# Mutating a minibinder against a HIRAN domain-containing protein

The target is a HIRAN domain-containing protein from Curtobacterium.

Target sequence: MHDQALWFEEETTGQLVNVANGKLRSLGLWTGQLRGTEYLALIIKHADLSPGAALSLVREPDNEADPYAVCVHADAGPVGYVNKRMARPLAKELDAGVSLRAVSLGGRRWMAADPDVVAWLLGRRT

Starting binder sequence: METIREKIRKVKRRLMKKYGLKNKIELLFIYDKDGKVRGIVINKKKYSKEFVKELYEEVEKLLN

Here is the predicted structure of the unmutated complex.
């Protein structure tokens, strides 16, 4: 396993947290597992879902099951959905034009954040 | 010798004075597996675009 573990430290408390911690959403960090993947198995099989692989958050306002639906796309196509509890606030951010960069964390895990934060997480500078 | 964390805290405090921010700013340090600082995270919605832009730019300079 050659995955890099990334840790966050709260400045004032020194508490270590990892990138998967849901409390980080108030800081503009979104993360979760892809949902609704059973009908997308062929696309997922051929998608690049390695850690750091680029993803897109695609709004589906006409989705009859959920007008706040956010579909996650890899280059190969749709690979899943943002969970319902997160989809509503995330959809509002996307509809308001907030700039987010999404990447795979490996497997069915994804994250999104400000492009500068994602660049730092990936170890790339501009 | 001053650590990168201390340099980032100084930048944060200087910019807080420049922008008149008196309340503590919640800030997270991003660490890699070797314990090196890679970046920071703040709640961008609480602060002006100008403050955030300057803070991130200054931190980027410190990390290069």
């Amino acid at each position: 396993m050659h995955d890099q573990a990334l840790w966050f430290e709260e400045e004032t408390t020194g508490q270590l947290v990892n990138v998967a911690n849901g409390k980080l959403r108030s800081l503009g960090l979104w993360t979760g597992q892809l949902r609704g993947t059973e009908y997308l198995a062929l696309i997922i099989k051929h998608a690049d879902l390695s850690p750091g692989a680029a993803l897109s958050l695609v709004r589906e306002p006409d989705n009859e099951a959920d007008p706040y639906a956010v579909c996650v796309h890899a280059d190969a196509g749709p690979v899943g959905y943002v969970n319902k509890r997160m989809a509503r606030p995330l959809a509002k951010e996307l509809d308001a034009g907030v700039s987010l960069r999404a990447v795979s964390l490996g497997g069915r895990r994804w994250m999104a954040a400000d492009p500068d934060v994602v660049a730092w997480l990936l170890g790339r500078r501009t | 010798m001053e650590t990168i964390r201390e340099k980032i805290r100084k930048v944060k405090r200087r910019l807080m004075k420049k922008y008149g921010l008196k309340n503590k700013i919640e800030l997270l340090f991003i660490y890699d597996k070797d314990g090196k600082v890679r970046g920071i995270v703040i709640n961008k919605k609480k602060y002006s675009k100008e403050f955030v832009k300057e803070l991130y730019e200054e931190v980027e300079k410190l990390l290069n």

All structures and effects on binding described here are computed rather than measured, and may be mistaken.

## The acidic strand and the flanking loops

The first mutant combines E26F, Y31F and K44R, and the calculation disfavors it against the starting design, our initial baseline. In the baseline, the binder's Tyr31, on strand 1, hydrogen-bonds to target Glu9. In the binder's loops, Lys44 forms a salt bridge with target Asp114, and Glu26 rests against target Leu27, near the like charge of target Glu10. Removing that repulsion looks attractive, but the mutant cannot be placed reliably on the target, so no new contacts explain the result.

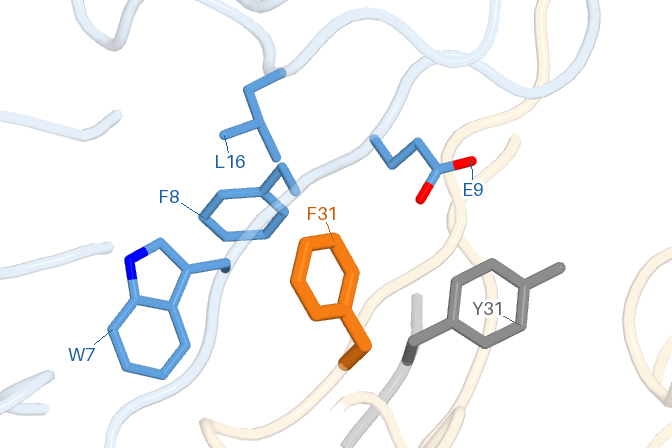
Y31F near target Trp7, Phe8 and Glu9, with the old side chain in gray, the new one in orange and target residues in blue. The close-ups each come from a single predicted structure, whose polar contacts are dashed; a bond that most other predictions lack is treated as absent in the text.

K45R leaves the calculation essentially indifferent, and the baseline stays. Lysine and arginine at this binder loop position both form a salt bridge with target Glu93, which suggests that either positive group serves.

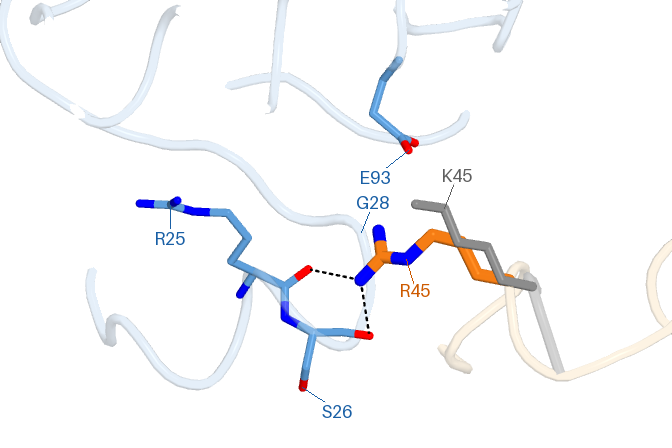
K45R with target Arg25, Ser26, Gly28 and Glu93.

The combination of L27I, Y31K and E60D is favored and becomes the baseline. Binder Lys31 keeps the backbone hydrogen bond to target Trp7 and replaces tyrosine's hydrogen bond to target Glu9 with a salt bridge. Just before strand 1, binder Ile27 retains its backbone pairing with target Glu11 and adds a further hydrogen bond to that residue. On helix 2, the shorter Asp60 still hydrogen-bonds to target Trp120 but no longer lies against target Arg125. A positive charge facing the target's run of glutamates is a plausible source of the gain, although the three mutations cannot be separated.

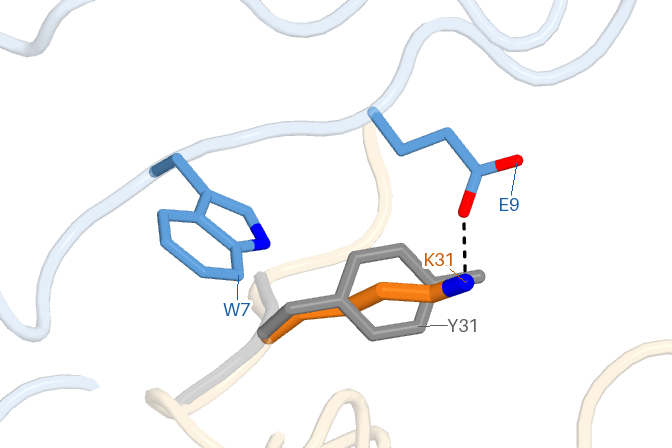
Y31K beside target Trp7 and Glu9.

Together, F29G, G39M and Y56F are strongly disfavored. In the baseline, binder Phe29 pairs its backbone with target Glu9 and leans on target Glu11. Binder Gly39, on strand 2, only grazes target Trp120, while Tyr56, on helix 2, lies against target Asp116 and Trp120. Glycine may loosen strand 1, and methionine may not fit where there was no side chain. Without a dependable model of the mutant complex, both ideas remain guesses.

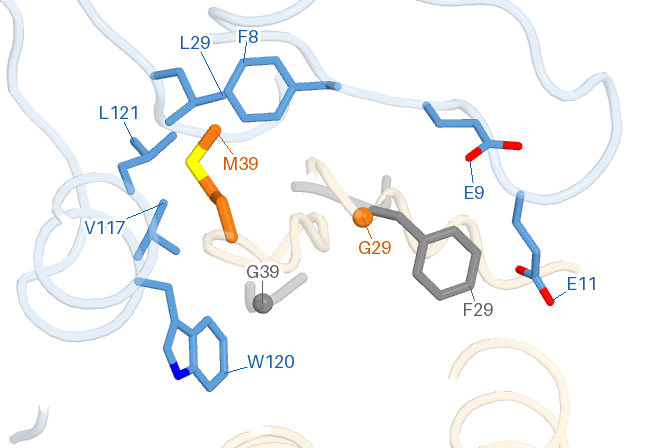
F29G and G39M overlaid on the baseline pose, near target Glu9, Glu11 and Trp120.

The calculation strongly disfavors R5K with I42W. From helix 1, binder Arg5 makes a salt bridge with target Glu9 and a hydrogen bond to the backbone of target Glu11, whereas binder Ile42, in a loop, hardly reaches target Leu27. The mutant's placement is uncertain. Lysine may be unable to reproduce the bonds of arginine's broad guanidinium group, or tryptophan may crowd the loop.

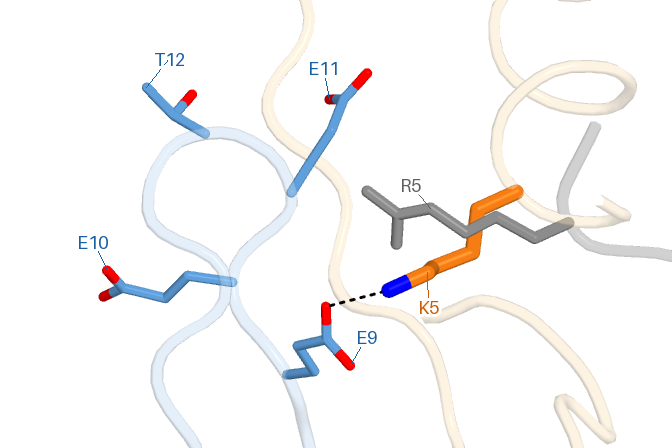
R5K alongside target Glu9, Glu10, Glu11 and Thr12.

N43L, on its own, is strongly disfavored. The binder's loop residue Asn43 hydrogen-bonds to the backbone of target Ser26 and touches target Leu27. Leucine is similar in size but has no polar side-chain atoms, and no trustworthy complex emerges with it. The likely lesson is that this spot at the end of a target helix suits a hydrogen-bonding group, despite the hydrophobic neighbor.

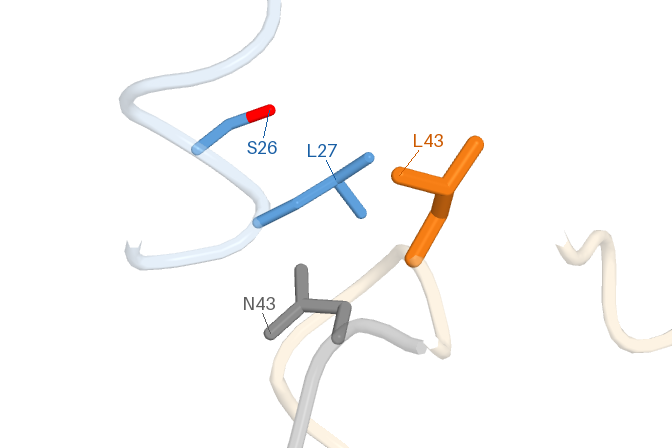
N43L superimposed on the baseline pose, beside target Ser26 and Leu27.

## The Trp120 helix and the neighboring strand

Pairing R38E with V59A gives a mutant that the calculation strongly disfavors. Binder Arg38, on strand 2, only brushes target Trp120 and Gly123 in the baseline, while Val59, on helix 2, sits against that tryptophan. Alanine would cover less of the ring, and glutamate reverses a charge, but the mutant has no well-defined arrangement on the target to show which matters.

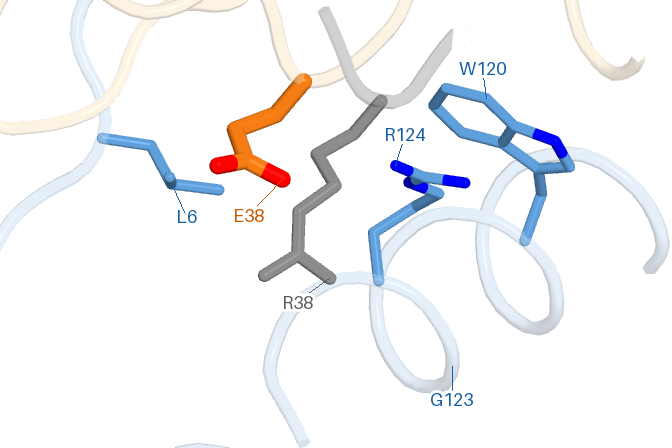
R38E among target Leu6, Trp120, Gly123 and Arg124.

A mutant carrying I30Y, V59A and D60T is also strongly disfavored. Binder Ile30 points from strand 1 into a hydrophobic patch of target Phe8, Trp120 and Leu121, where tyrosine may be too large or too polar. The other mutations alter binder residues that contact target Trp120, and the resulting complex cannot be modelled with confidence. V59A appears in both this mutant and the previous one, but always in company, so its own effect is unknown.

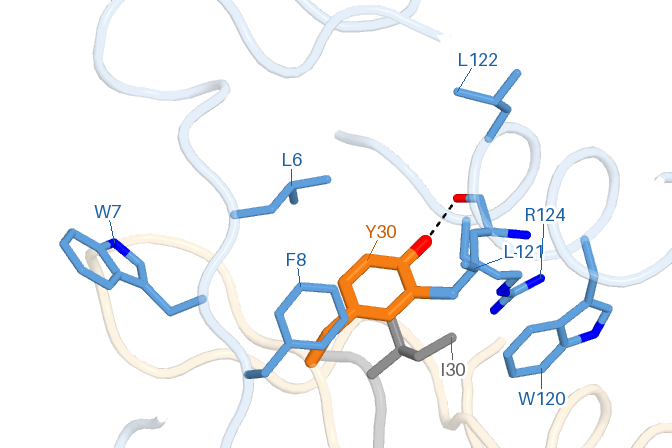
I30Y surrounded by target Leu6, Phe8, Trp120 and Leu121.

R5F, D32G and K45M are disfavored as a set. Phenylalanine and methionine cannot make the salt bridges that binder Arg5 and Lys45 form with target Glu9 and Glu93, respectively. The binder's loop residue Asp32 has only glancing contact with target Ala5 and Trp7. Lost charge pairing is a reasonable reading, though the mutant's position is too uncertain to check it.

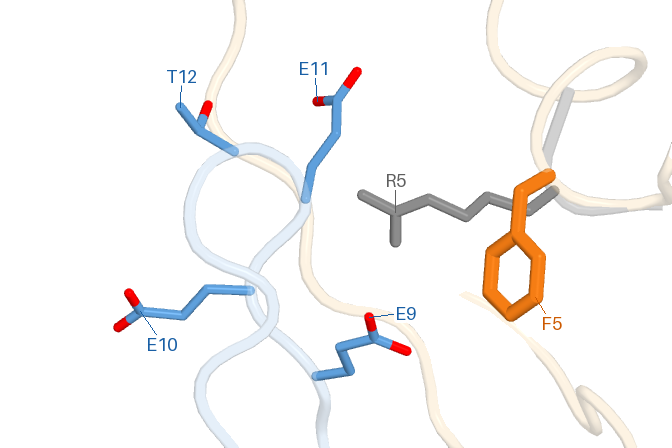
R5F laid onto the baseline pose, near target Glu9, Glu10, Glu11 and Thr12.

R38W is strongly favored by the calculation and joins the baseline. Where arginine skimmed the surface, binder Trp38 settles against target Leu6, Pro51 and Arg125. Nearby, binder Ile30 trades contact with target Trp120 for target Leu6, while binder Val41 and Lys44 lose their packing against target Val117 and Asp114, respectively. This single mutation earns the credit, probably because its broad indole ring fills an underused, largely nonpolar site.

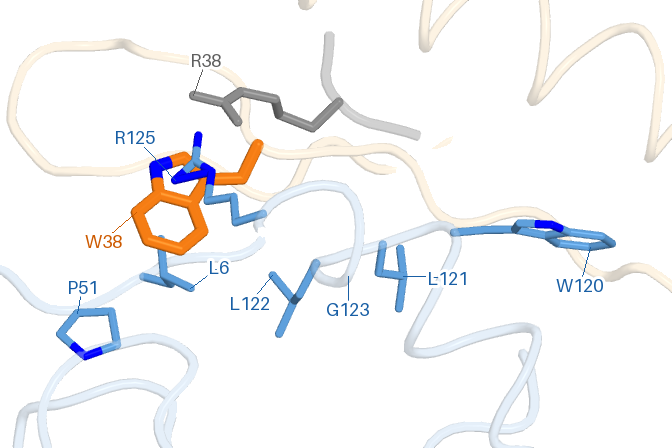
R38W with target Leu6, Pro51, Leu121 and Arg125.

With F29L, the calculation shows no clear preference, so the binder keeps Phe29. Leucine preserves both the backbone pairing with target Glu9 and the contact with target Glu11, and binder Arg5 gains a hydrogen bond to the backbone of target Thr12. The aromatic ring appears dispensable when another sizeable hydrophobic side chain takes its place.

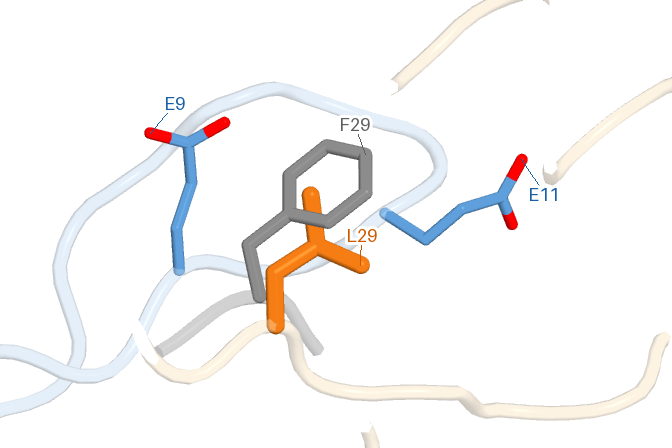
F29L next to target Glu9 and Glu11.

The single mutation I40Q is strongly disfavored. Binder Ile40, on strand 2, makes only marginal contact with target Leu121 in this baseline, and the mutant yields no reliable complex, so the contacts do not explain so large an effect. In the starting design, however, Ile40 lies against target Trp120. A polar glutamine might disturb that hydrophobic region or the binder's own core.

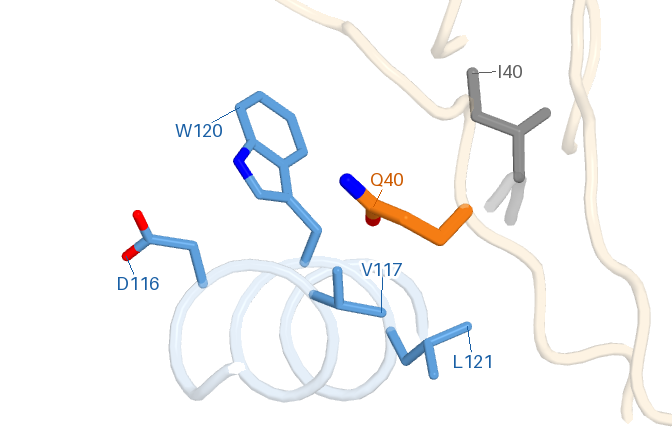
I40Q near target Asp116, Val117, Trp120 and Leu121.

## The hydrophobic surface around Phe8

The calculation strongly disfavors the trio I30P, N43F and Y56I. In the baseline, binder Ile30 nestles among target Leu6, Phe8 and Leu121, binder Asn43 touches target Leu27, and binder Tyr56 meets target Trp120. Proline tends to distort a strand, making it a natural suspect. However, the mutant cannot be positioned with any assurance, and position 43 has already proved sensitive by itself.

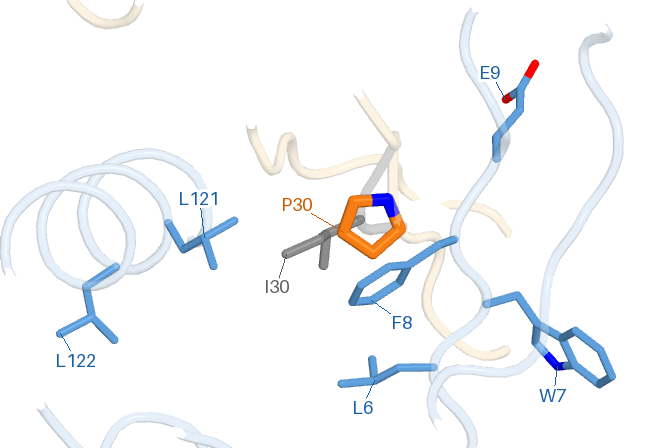
I30P among target Leu6, Trp7, Phe8 and Leu121.

L28P combined with N43F is strongly disfavored. On strand 1, binder Leu28 contacts target Phe8, Glu10 and Leu27, whereas proline retains only the last. Next door, binder Ile27 loses its backbone-to-backbone bond with target Glu11, though its backbone makes a different hydrogen bond to that residue. Binder Phe43 lies against target Leu27 and Gly28, and binder Lys12 gains packing with target Glu11. These additions apparently fail to offset a frayed strand pairing, although N43F may carry a cost of its own.

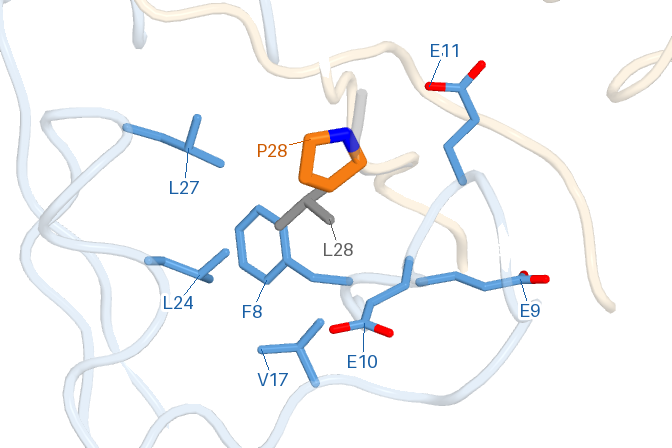
L28P with target Phe8, Glu10, Glu11 and Leu27.

For V41M, the result is a strongly disfavored mutant. Binder Val41, on strand 2, rests on target Leu29, and with methionine no convincing complex is found. Both side chains are hydrophobic, so shape is the likelier issue: valine is short, branched and well suited to a strand, while methionine may need more room than the site offers.

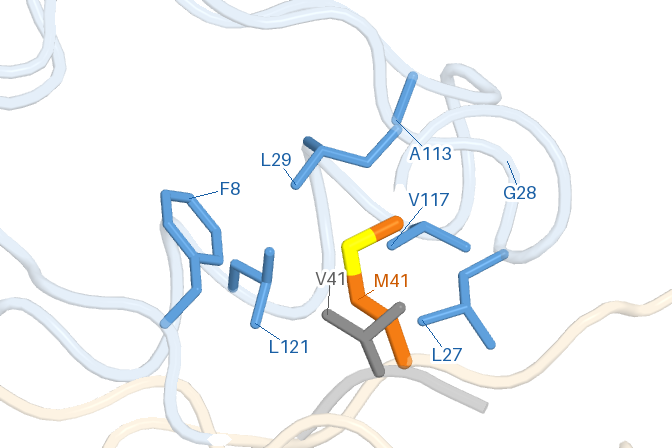
V41M near target Phe8, Leu27, Leu29 and Val117.

## Where the two ends of the target chain meet the binder

The calculation favors K33R with V37I, and both loop mutations enter the baseline. Binder Lys33 touched target Gln4, whereas Arg33 hydrogen-bonds to the backbone of target Asp3. Binder Val37 had no consistent target contact, but Ile37 hydrogen-bonds through its backbone to target Arg124. Binder Ile30 also gains contact with target Met111. Better anchoring of the loop may outweigh a new approach between like charges, binder Lys36 and target Arg124, though neither mutation is tested alone.

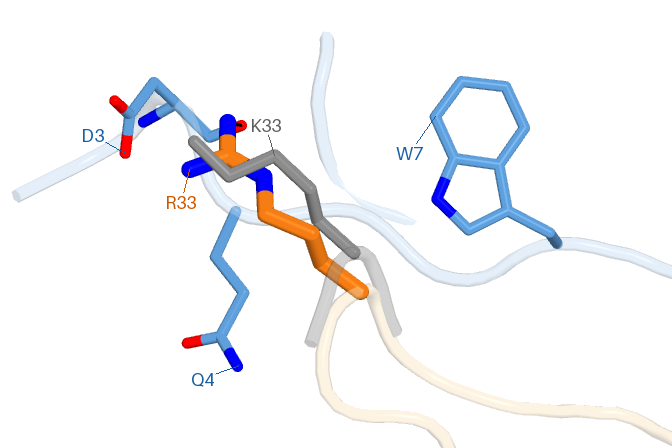
K33R beside target Asp3, Gln4 and Trp7.

W38L, K44H and D60W together are strongly disfavored. Binder Trp38 spans target Leu6, Pro51, Leu121, Arg124 and Arg125, while leucine only grazes Leu6 and Leu121. Binder His44 touches target Asp114 and Val117 but lacks lysine's salt bridges to target Asp114 and Asp116. Binder Trp60 gives up aspartate's hydrogen bond and packing with target Trp120 and scarcely reaches target Gly123 and Arg124. The recently gained contacts with target Met111 and Arg124 also disappear, although binder Val41 picks up target Phe8. Each mutation removes an interaction, so all three may contribute.

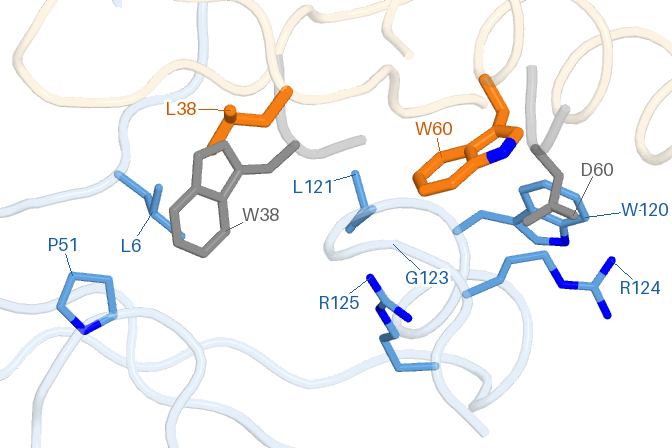
W38L and D60W with target Leu6, Pro51, Trp120, Arg124 and Arg125.

## The interface as a whole

The best design carries L27I, Y31K, K33R, V37I, R38W and E60D. The calculation strongly favors it over the starting design and predicts its interface with confidence.

Final binder sequence: METIREKIRKVKRRLMKKYGLKNKIEILFIKDRDGKIWGIVINKKKYSKEFVKELYEEVDKLLN

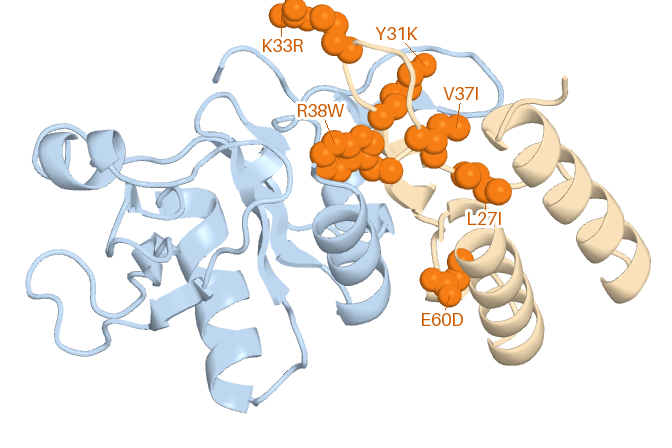
The final complex, with the target in pale blue, the binder in pale orange and side chains that differ from the start as orange spheres.

The predictions favor a binder that pairs with the target's strand, using the backbones of binder positions 27, 29 and 31 to meet target Glu11, Glu9 and Trp7. Position 29 accepts phenylalanine or leucine. Positive side chains complement the target's acidic residues: binder Arg5 and Lys31 face target Glu9, binder Arg9 and Lys12 face target Glu11, and binder Lys44 reaches target Asp114 and Asp116.

Beside this pairing, the modelled binding rests on well-fitted hydrophobic groups. Binder Leu28 and Ile30 cover target Phe8, and a compact Val41 meets target Leu29. Tryptophan at binder position 38, against target Leu6 and Pro51, gives the clearest single gain. Binder Ile40, Tyr56, Val59 and Leu63 surround target Trp120, to which binder Asp60 hydrogen-bonds. At the edges, binder Arg33 and Asn43 offer polar groups to the target's backbone.

On the evidence of single mutations, the predictions argue against glutamine at binder position 40, methionine at 41 and leucine at 43. Combined mutations suggest, less directly, avoiding proline or glycine in the pairing strand, a smaller side chain at 38, and the loss of the positive charges that face the target's acidic surface.